The target is a SpoIIAA-like protein from Hymenobacter.

Target sequence: MQNAPPAQLLALEDDQGSALAEYSIFPDEGLLCVRWHGHLTGAEIVKGVQQGSHWRDQFAYSLILNDKSDTSGDWSEALPWLQYEWLPLALEAGVKAMAYVFSPDRENRFASQTFVNALRPHMAIEVFEDLDLAMAWLRQQRCPENSRPAASFPEQ

Starting binder: MIDDYSKEELAEVLRKSALQQLAAYVDEDVEIEFTEAEKEIQRAMGKEGFEKKPGEYAPLYKKAREAVIEGDEEGLEEVVDEYFEILR

In silico complex, binder last:
Amino acid sequence: MQNAPPAQLLALEDDQGSALAEYSIFPDEGLLCVRWHGHLTGAEIVKGVQQGSHWRDQFAYSLILNDKSDTSGDWSEALPWLQYEWLPLALEAGVKAMAYVFSPDRENRFASQTFVNALRPHMAIEVFEDLDLAMAWLRQQRCPENSRPAASFPEQ
Amino acid sequence: MIDDYSKEELAEVLRKSALQQLAAYVDEDVEIEFTEAEKEIQRAMGKEGFEKKPGEYAPLYKKAREAVIEGDEEGLEEVVDEYFEILR
Repeated sequence: MQNAPPAQLLALEDDQGSALAEYSIFPDEGLLCVRWHGHLTGAEIVKGVQQGSHWRDQFAYSLILNDKSDTSGDWSEALPWLQYEWLPLALEAGVKAMAYVFSPDRENRFASQTFVNALRPHMAIEVFEDLDLAMAWLRQQRCPENSRPAASFPEQ
Repeated sequence: MIDDYSKEELAEVLRKSALQQLAAYVDEDVEIEFTEAEKEIQRAMGKEGFEKKPGEYAPLYKKAREAVIEGDEEGLEEVVDEYFEILR
């Protein structure tokens, strides 16, 4: 069970030169993977999202793997920004599903759970502790039978 | 920006944000709706507080969450006052 090699990779560092996030694009799957590292603050989340935005805009994708398994820290102060700056842009870009891989760190998990709950009315989103299961689930989201009709309200 | 909004509107944003987080802790699906003014306050929190002054903003965001959860109205008022200075 191996992923195809990514077509493009972008690696980002925090202000201290440590690994912050790695973006990978898998064009044949319409899949963007982001893997986060280190002790995260809300500021680092926003930095990683903003610094990658121009690069990501060059690709079409509808599926996101959001991997926080190698992170710690309560980044919940970024939640207003993610909900009201990031989310509308992601939906306009065509994002329809996210697999979220949780950190073992308790505070990070609660911030992540709040984010997942806020996104749930807007996209298919599911939480995982295992990266292979997350990837398997995302591939199923490409299947039309998992989609709900967006314009099927002819009942009047 | 923040000068266009009252301290009570900021307090309400903080209460709603705490409710979202509490719902996550208790695994309940609670839909929270923000008014357009409240959304603008959250954008200001992101751009003027969070992006520009993260060291001051982050502790206050978390302190407000605790005050709301504990029903500490005086603590929330103190946090709101400090936020107003940050968001100027």

All structures and outcomes described here were computed, and none was measured in an assay.

The first trial made Phe50Leu in the binder's second helix, where the ring lay against target Gly42, Ala43, Val46, Glu77 and Ala78. Carrying it, the binder was predicted to bind far more weakly than the starting design, which remained the incumbent. The variant could not be placed reliably, suggesting that this version of the interface depended on the ring's broad contact.

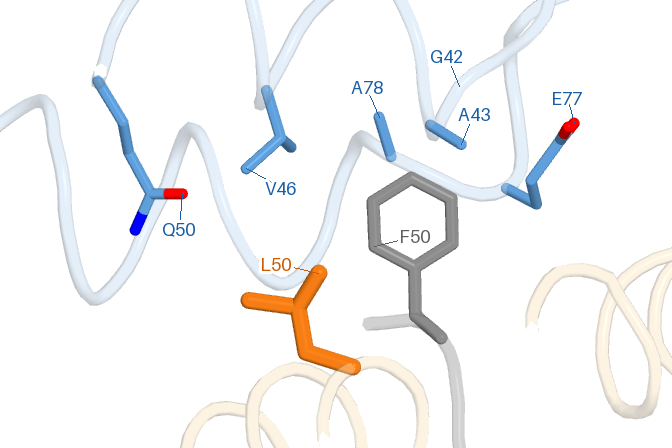
Phe50Leu overlaid on the earlier pose near target Ala43, Val46 and Ala78, with the old side chain gray, the new one orange and target residues blue. Each close-up shows one of several predicted models, with close polar atoms joined by dashes; only those that persist from model to model count as bonds in the text.

Next, Glu51Met replaced the neighboring glutamate, which hydrogen-bonded to target Trp81. Introducing it brought a steep decline in predicted binding, and no dependable binding mode emerged. Methionine is a poor hydrogen-bond acceptor, so losing that polar link may have contributed.

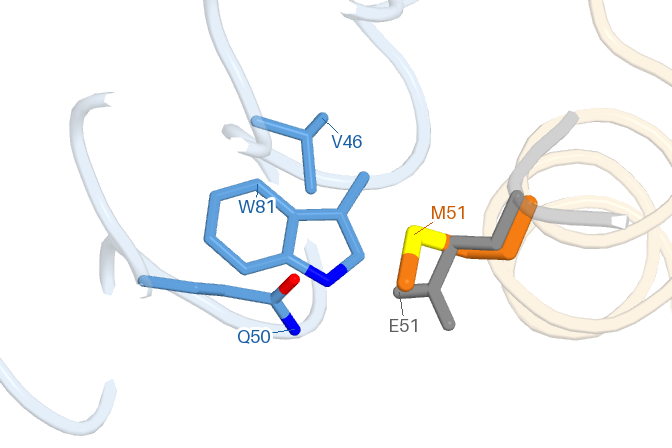
Glu51Met beside target Val46, Gln50 and Trp81.

The third trial combined Ala24Gly, Arg43Trp and Ala58His. Ala24, in the first helix, rested on target Gln113 and Thr114; Arg43, in the second, grazed target Tyr84 and Glu85; and Ala58, in the third, met target Glu77. The computed verdict was strongly unfavorable. With the pose uncertain, I could not separate a helix loosened by glycine from crowding by the larger rings.

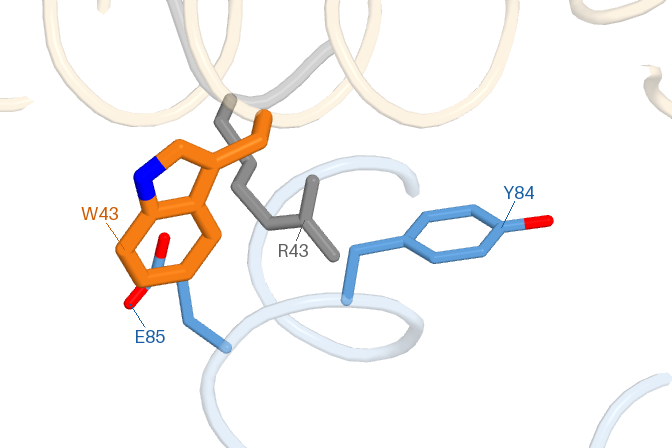
Arg43Trp overlaid on the earlier pose near target Tyr84 and Glu85.

The fourth trial made Ala24Leu, Tyr57Pro and Ala58Gly, changing the same alanines and a third-helix tyrosine that also lay on target Glu77. This binder was predicted to be stronger and became the incumbent. Leu24 covered target Thr114, Asn117 and Ala118, and its backbone hydrogen-bonded to Asn117, while Pro57 and Gly58 only brushed Glu77. Elsewhere, binder Arg43 settled against target Tyr84, and binder Glu51 lost its bond to target Trp81. The leucine's longer nonpolar reach was a plausible source of the gain, but it was never tested alone.

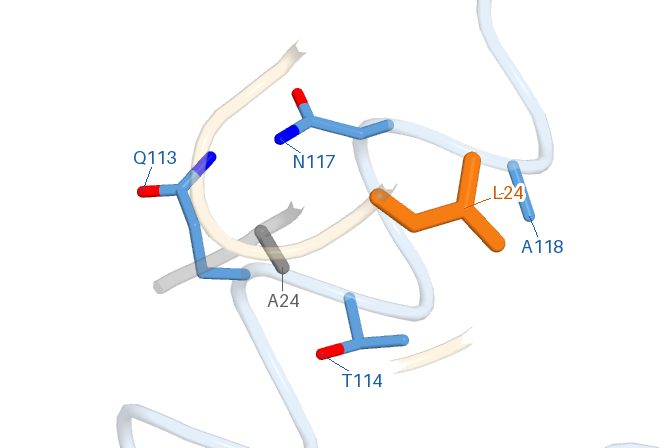
Ala24Leu among target Gln113, Thr114, Asn117 and Ala118.

Gln42Asn then shortened a second-helix side chain that both leaned on and hydrogen-bonded to target Tyr84. Predicted binding fell sharply, leaving no trustworthy pose. Asparagine keeps the amide but is a methylene shorter, so reach probably mattered.

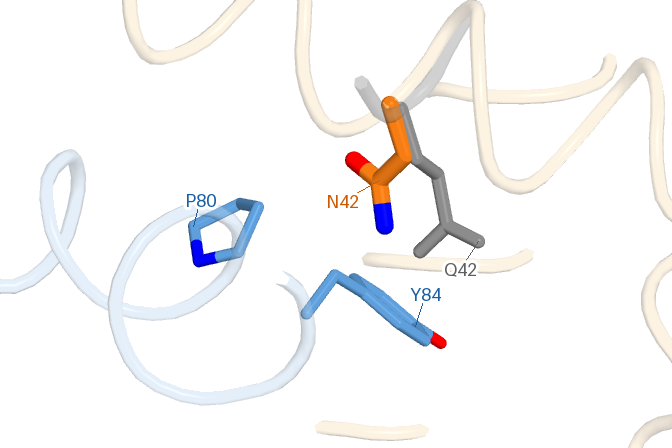
Gln42Asn beside target Pro80 and Tyr84.

The sixth trial returned to Phe50Leu, now on the new incumbent, where the ring still spanned target Gly42, Ala43, Val46, Glu77 and Ala78. The computed effect was favorable, and the substitution was kept. Leu50 touched only target Ala43 and Ala78, so the contacts did not explain the gain. Since the same substitution had fared badly before, the changes at binder positions 24, 57 and 58 had presumably altered what fitted here.

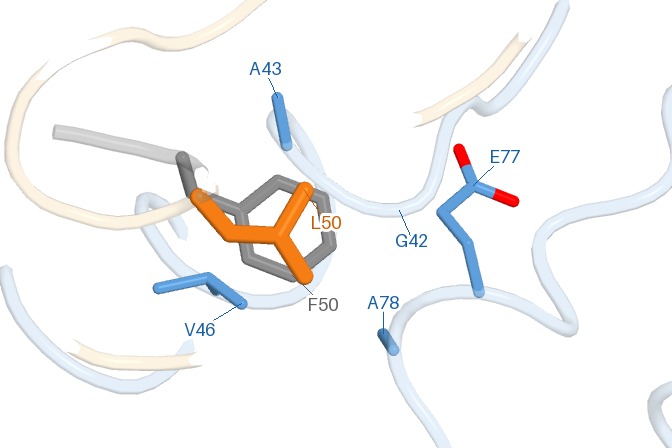
Phe50Leu among target Gly42, Ala43, Val46, Glu77 and Ala78.

Tyr25Phe, Asp27Arg and Glu51Gln came together. Tyr25, in the first helix, lay on target Phe110 and Gln113; Asp27, in the following loop, touched target Asn117; and Glu51 now hydrogen-bonded to target Gln50. The variant was predicted to bind far more weakly than the incumbent, and its placement was unresolved. A lost hydroxyl, a reversed charge or a neutralized carboxylate could each have been responsible.

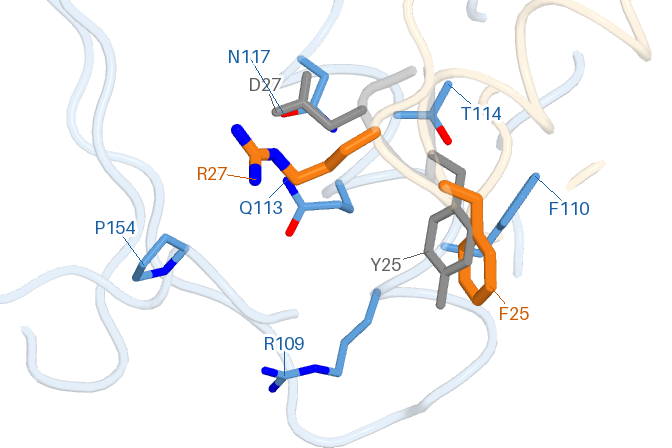
Tyr25Phe and Asp27Arg overlaid on the earlier pose near target Phe110, Gln113 and Asn117.

The eighth trial put Met45Phe, Gly46Asn and Glu51Met into the second helix. Met45 had no persistent target partner, Gly46 just reached target Trp81, and Glu51 bonded to target Gln50. The result was a large decline in modelled binding, without a credible pose. Glu51Met had already done poorly alone, which made it a suspect and left the other substitutions unjudged.

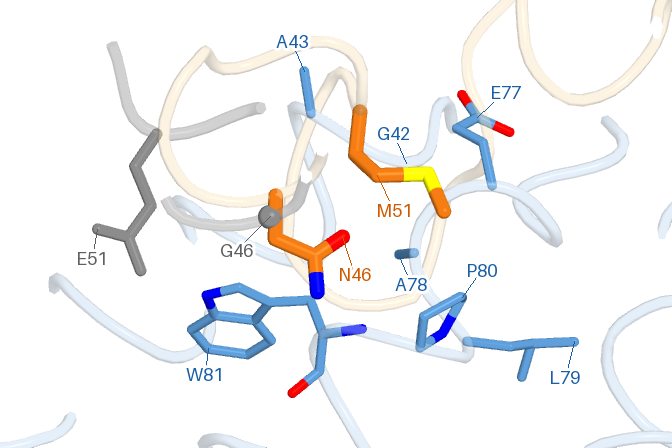
Gly46Asn and Glu51Met overlaid on the earlier pose near target Glu77, Pro80 and Trp81.

The ninth trial combined Gln42Asn, Glu51Met and Pro57Tyr. Gln42 and Glu51 held their hydrogen bonds to target Tyr84 and Gln50, respectively, while Pro57 made no lasting contact. The prediction was strongly unfavorable. Asn42 sat against target Pro80 and Tyr84, Met51 merely skimmed target Gln50, and Tyr57 regained target Glu77. Both hydrogen bonds had gone, which probably outweighed anything the tyrosine offered.

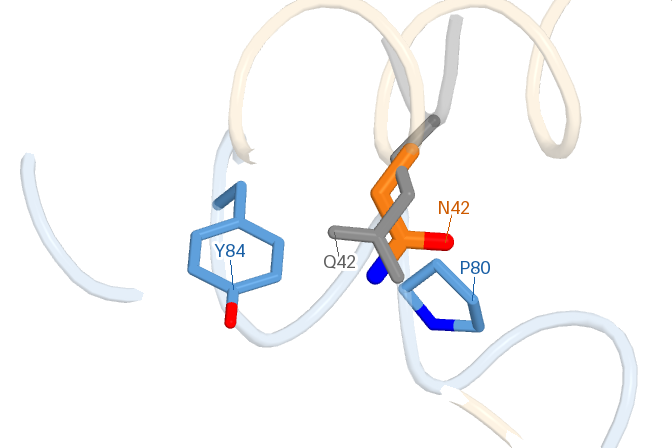
Gln42Asn near target Pro80 and Tyr84.

Leu24Gln, Asp27Ser and Lys47Leu followed. Leu24 covered target Thr114, Asn117 and Ala118, Asp27 also met Asn117, and Lys47, in the second helix, had no regular partner. Carrying these, the binder was expected to be much weaker and could not be positioned with confidence. A polar amide may have suited the leucine's patch poorly, though the accompanying substitutions prevented a firm attribution.

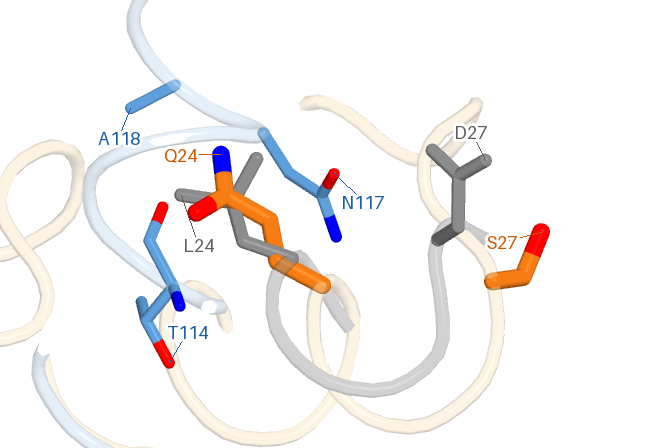
Leu24Gln and Asp27Ser overlaid on the earlier pose near target Thr114, Asn117 and Ala118.

The eleventh trial made Lys39His, Glu51Leu and Tyr61Leu. Lys39, in the second helix, lay along target Tyr84; Glu51 bonded to target Gln50; and Tyr61, in the third helix, rested on target Ser76 and Glu77. Computed binding dropped steeply, and no convincing complex formed. Every substitution disturbed an existing contact, so the cost may have been shared.

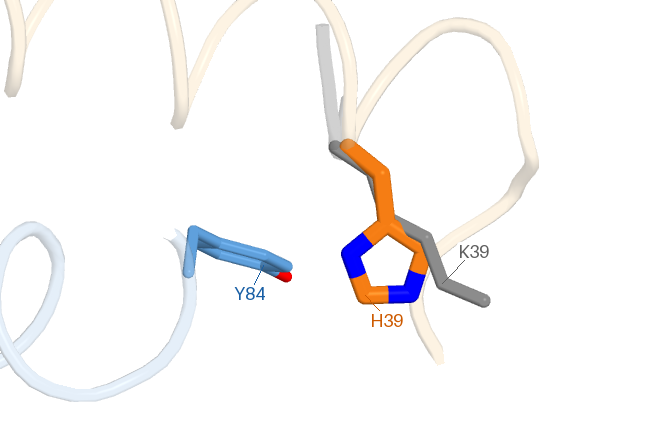
Lys39His overlaid on the earlier pose near target Tyr84.

Gln42Asn was then evaluated alone on the Leu50 incumbent, where the glutamine still stacked against and hydrogen-bonded to target Tyr84. The computed effect was strongly unfavorable. Asn42 touched target Pro80 and Tyr84 without the hydrogen bond, the binder shifted, and its Lys39 came away from Tyr84. I inferred that glutamine's extra length helped hold this helix in register.

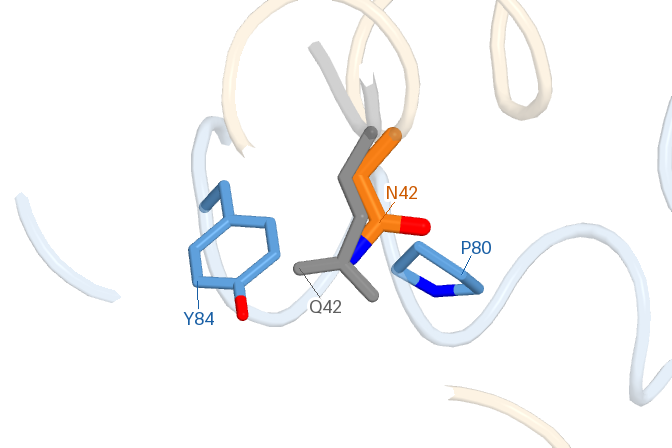
Gln42Asn with target Pro80 and Tyr84.

The thirteenth trial brought together Val26Gly, Gly46Asn and Pro57Tyr. Neither Val26, at the end of the first helix, nor Pro57 engaged the target consistently, and Gly46 only grazed target Trp81. This binder was predicted to be far stronger and took over as the incumbent. Asn46 hydrogen-bonded to the target backbone at Glu77 and Trp81 and nestled against Pro80. Tyr57 lay on target Glu77, binder Pro54 picked up target Ala43, and Gly26 stayed out of contact.

An amide can both donate and accept hydrogen bonds, which suits exposed backbone, and replacing proline may have steadied the third helix. No substitution was isolated, however. Gly46Asn and Pro57Tyr had each appeared in a losing variant, both times alongside Glu51Met, which may have masked their value.

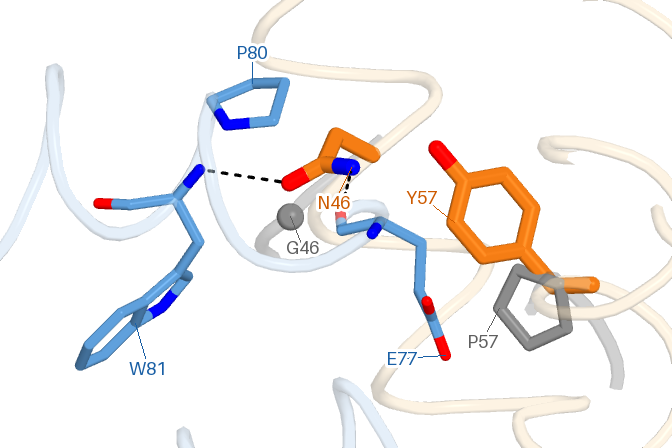
Gly46Asn and Pro57Tyr near target Glu77, Pro80 and Trp81.

Leu50Phe next restored the original ring in place of a leucine that now touched only target Gly42. It brought a large decline in predicted binding, with no well-defined pose. As in the sixth trial, the remodelled interface preferred leucine, perhaps because it no longer had room for the ring.

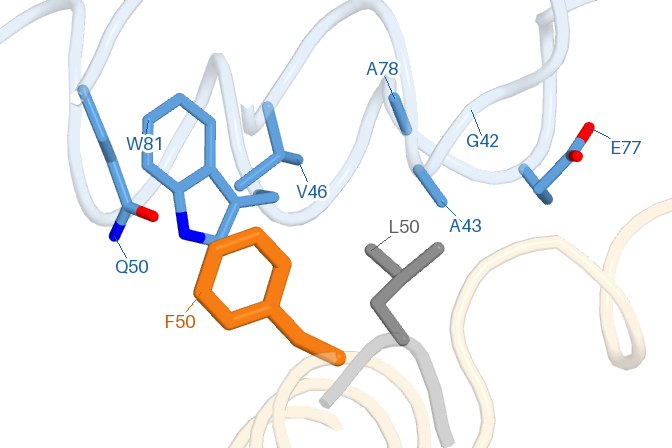
Leu50Phe overlaid on the earlier pose near target Gly42, Ala43 and Val46.

Tyr61Leu was tested alone, replacing a ring that rested on target Glu77. The computed verdict was strongly unfavorable, and the binder's position became uncertain. Leucine probably could not reproduce the tyrosine's long, flat contact.

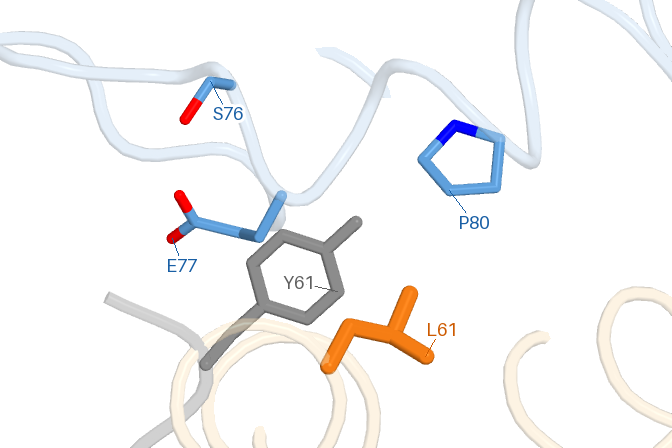
Tyr61Leu beside target Ser76, Glu77 and Pro80.

The sixteenth trial made Arg43Ala, Tyr57Glu and Tyr61Glu. Arg43 lay on target Tyr84 and formed a salt bridge with target Glu85, while both tyrosines contacted target Glu77. The variant was predicted to bind far more weakly and had no reliable placement. It removed a charge pair and put carboxylates near an acidic surface, and either change could have hurt.

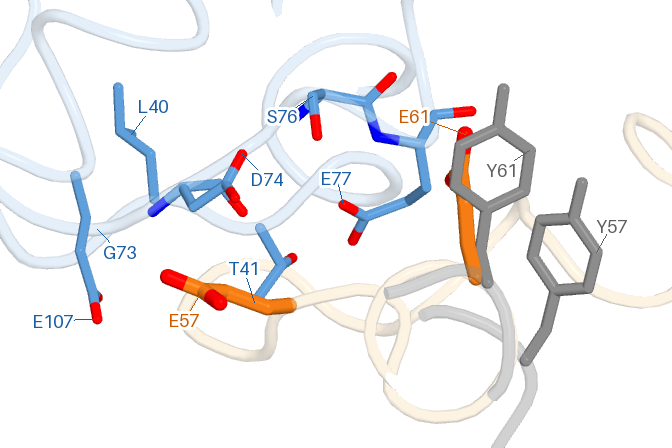
Tyr57Glu and Tyr61Glu overlaid on the earlier pose near target Asp74, Ser76 and Glu77.

The best design was that of the thirteenth trial, with a confidently modelled interface and far better predicted binding than the start. It carried Ala24Leu, Val26Gly, Gly46Asn, Phe50Leu and Ala58Gly, with position 57 back to tyrosine.

Final binder: MIDDYSKEELAEVLRKSALQQLALYGDEDVEIEFTEAEKEIQRAMNKEGLEKKPGEYGPLYKKAREAVIEGDEEGLEEVVDEYFEILR

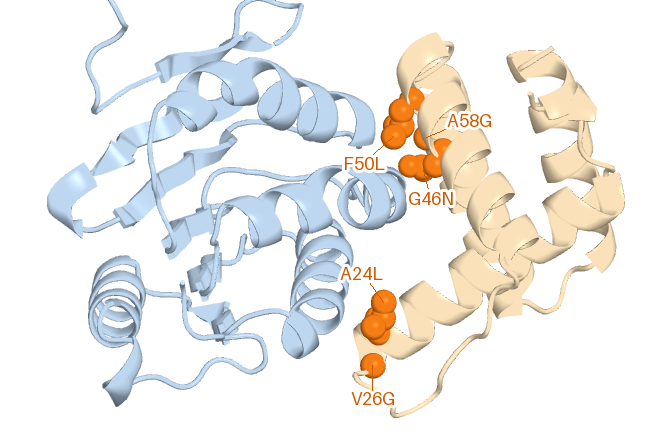
The final complex, with the target pale blue, the binder pale orange and side chains that differ from the start as orange spheres.

For this target, the predictions favored a binder that engaged with all three helices. In the first, leucine at 24 covered target Thr114 and Ala118, and tyrosine at 25 met target Phe110 and Gln113. In the second, they favored a full-length glutamine at 42 for target Tyr84, flanked by Lys39 and Arg43, the latter paired with target Glu85. A short amide at 46 reached the target backbone, and leucine suited position 50 once the interface had been remodelled. In the third, tyrosines at 57 and 61 lay on target Glu77, while Lys62 and Arg65, never varied, supplied positive charge to the acidic patch of target Asp74 and Glu77.

The clearest things to avoid were shortening binder Gln42, trading Tyr61 for leucine and returning phenylalanine to position 50. Every variant that replaced Glu51 also lost, although that residue made no steady contact in the final model. Evidence against acids facing target Glu77, or a polar residue at binder position 24, came only from combined substitutions and was less certain.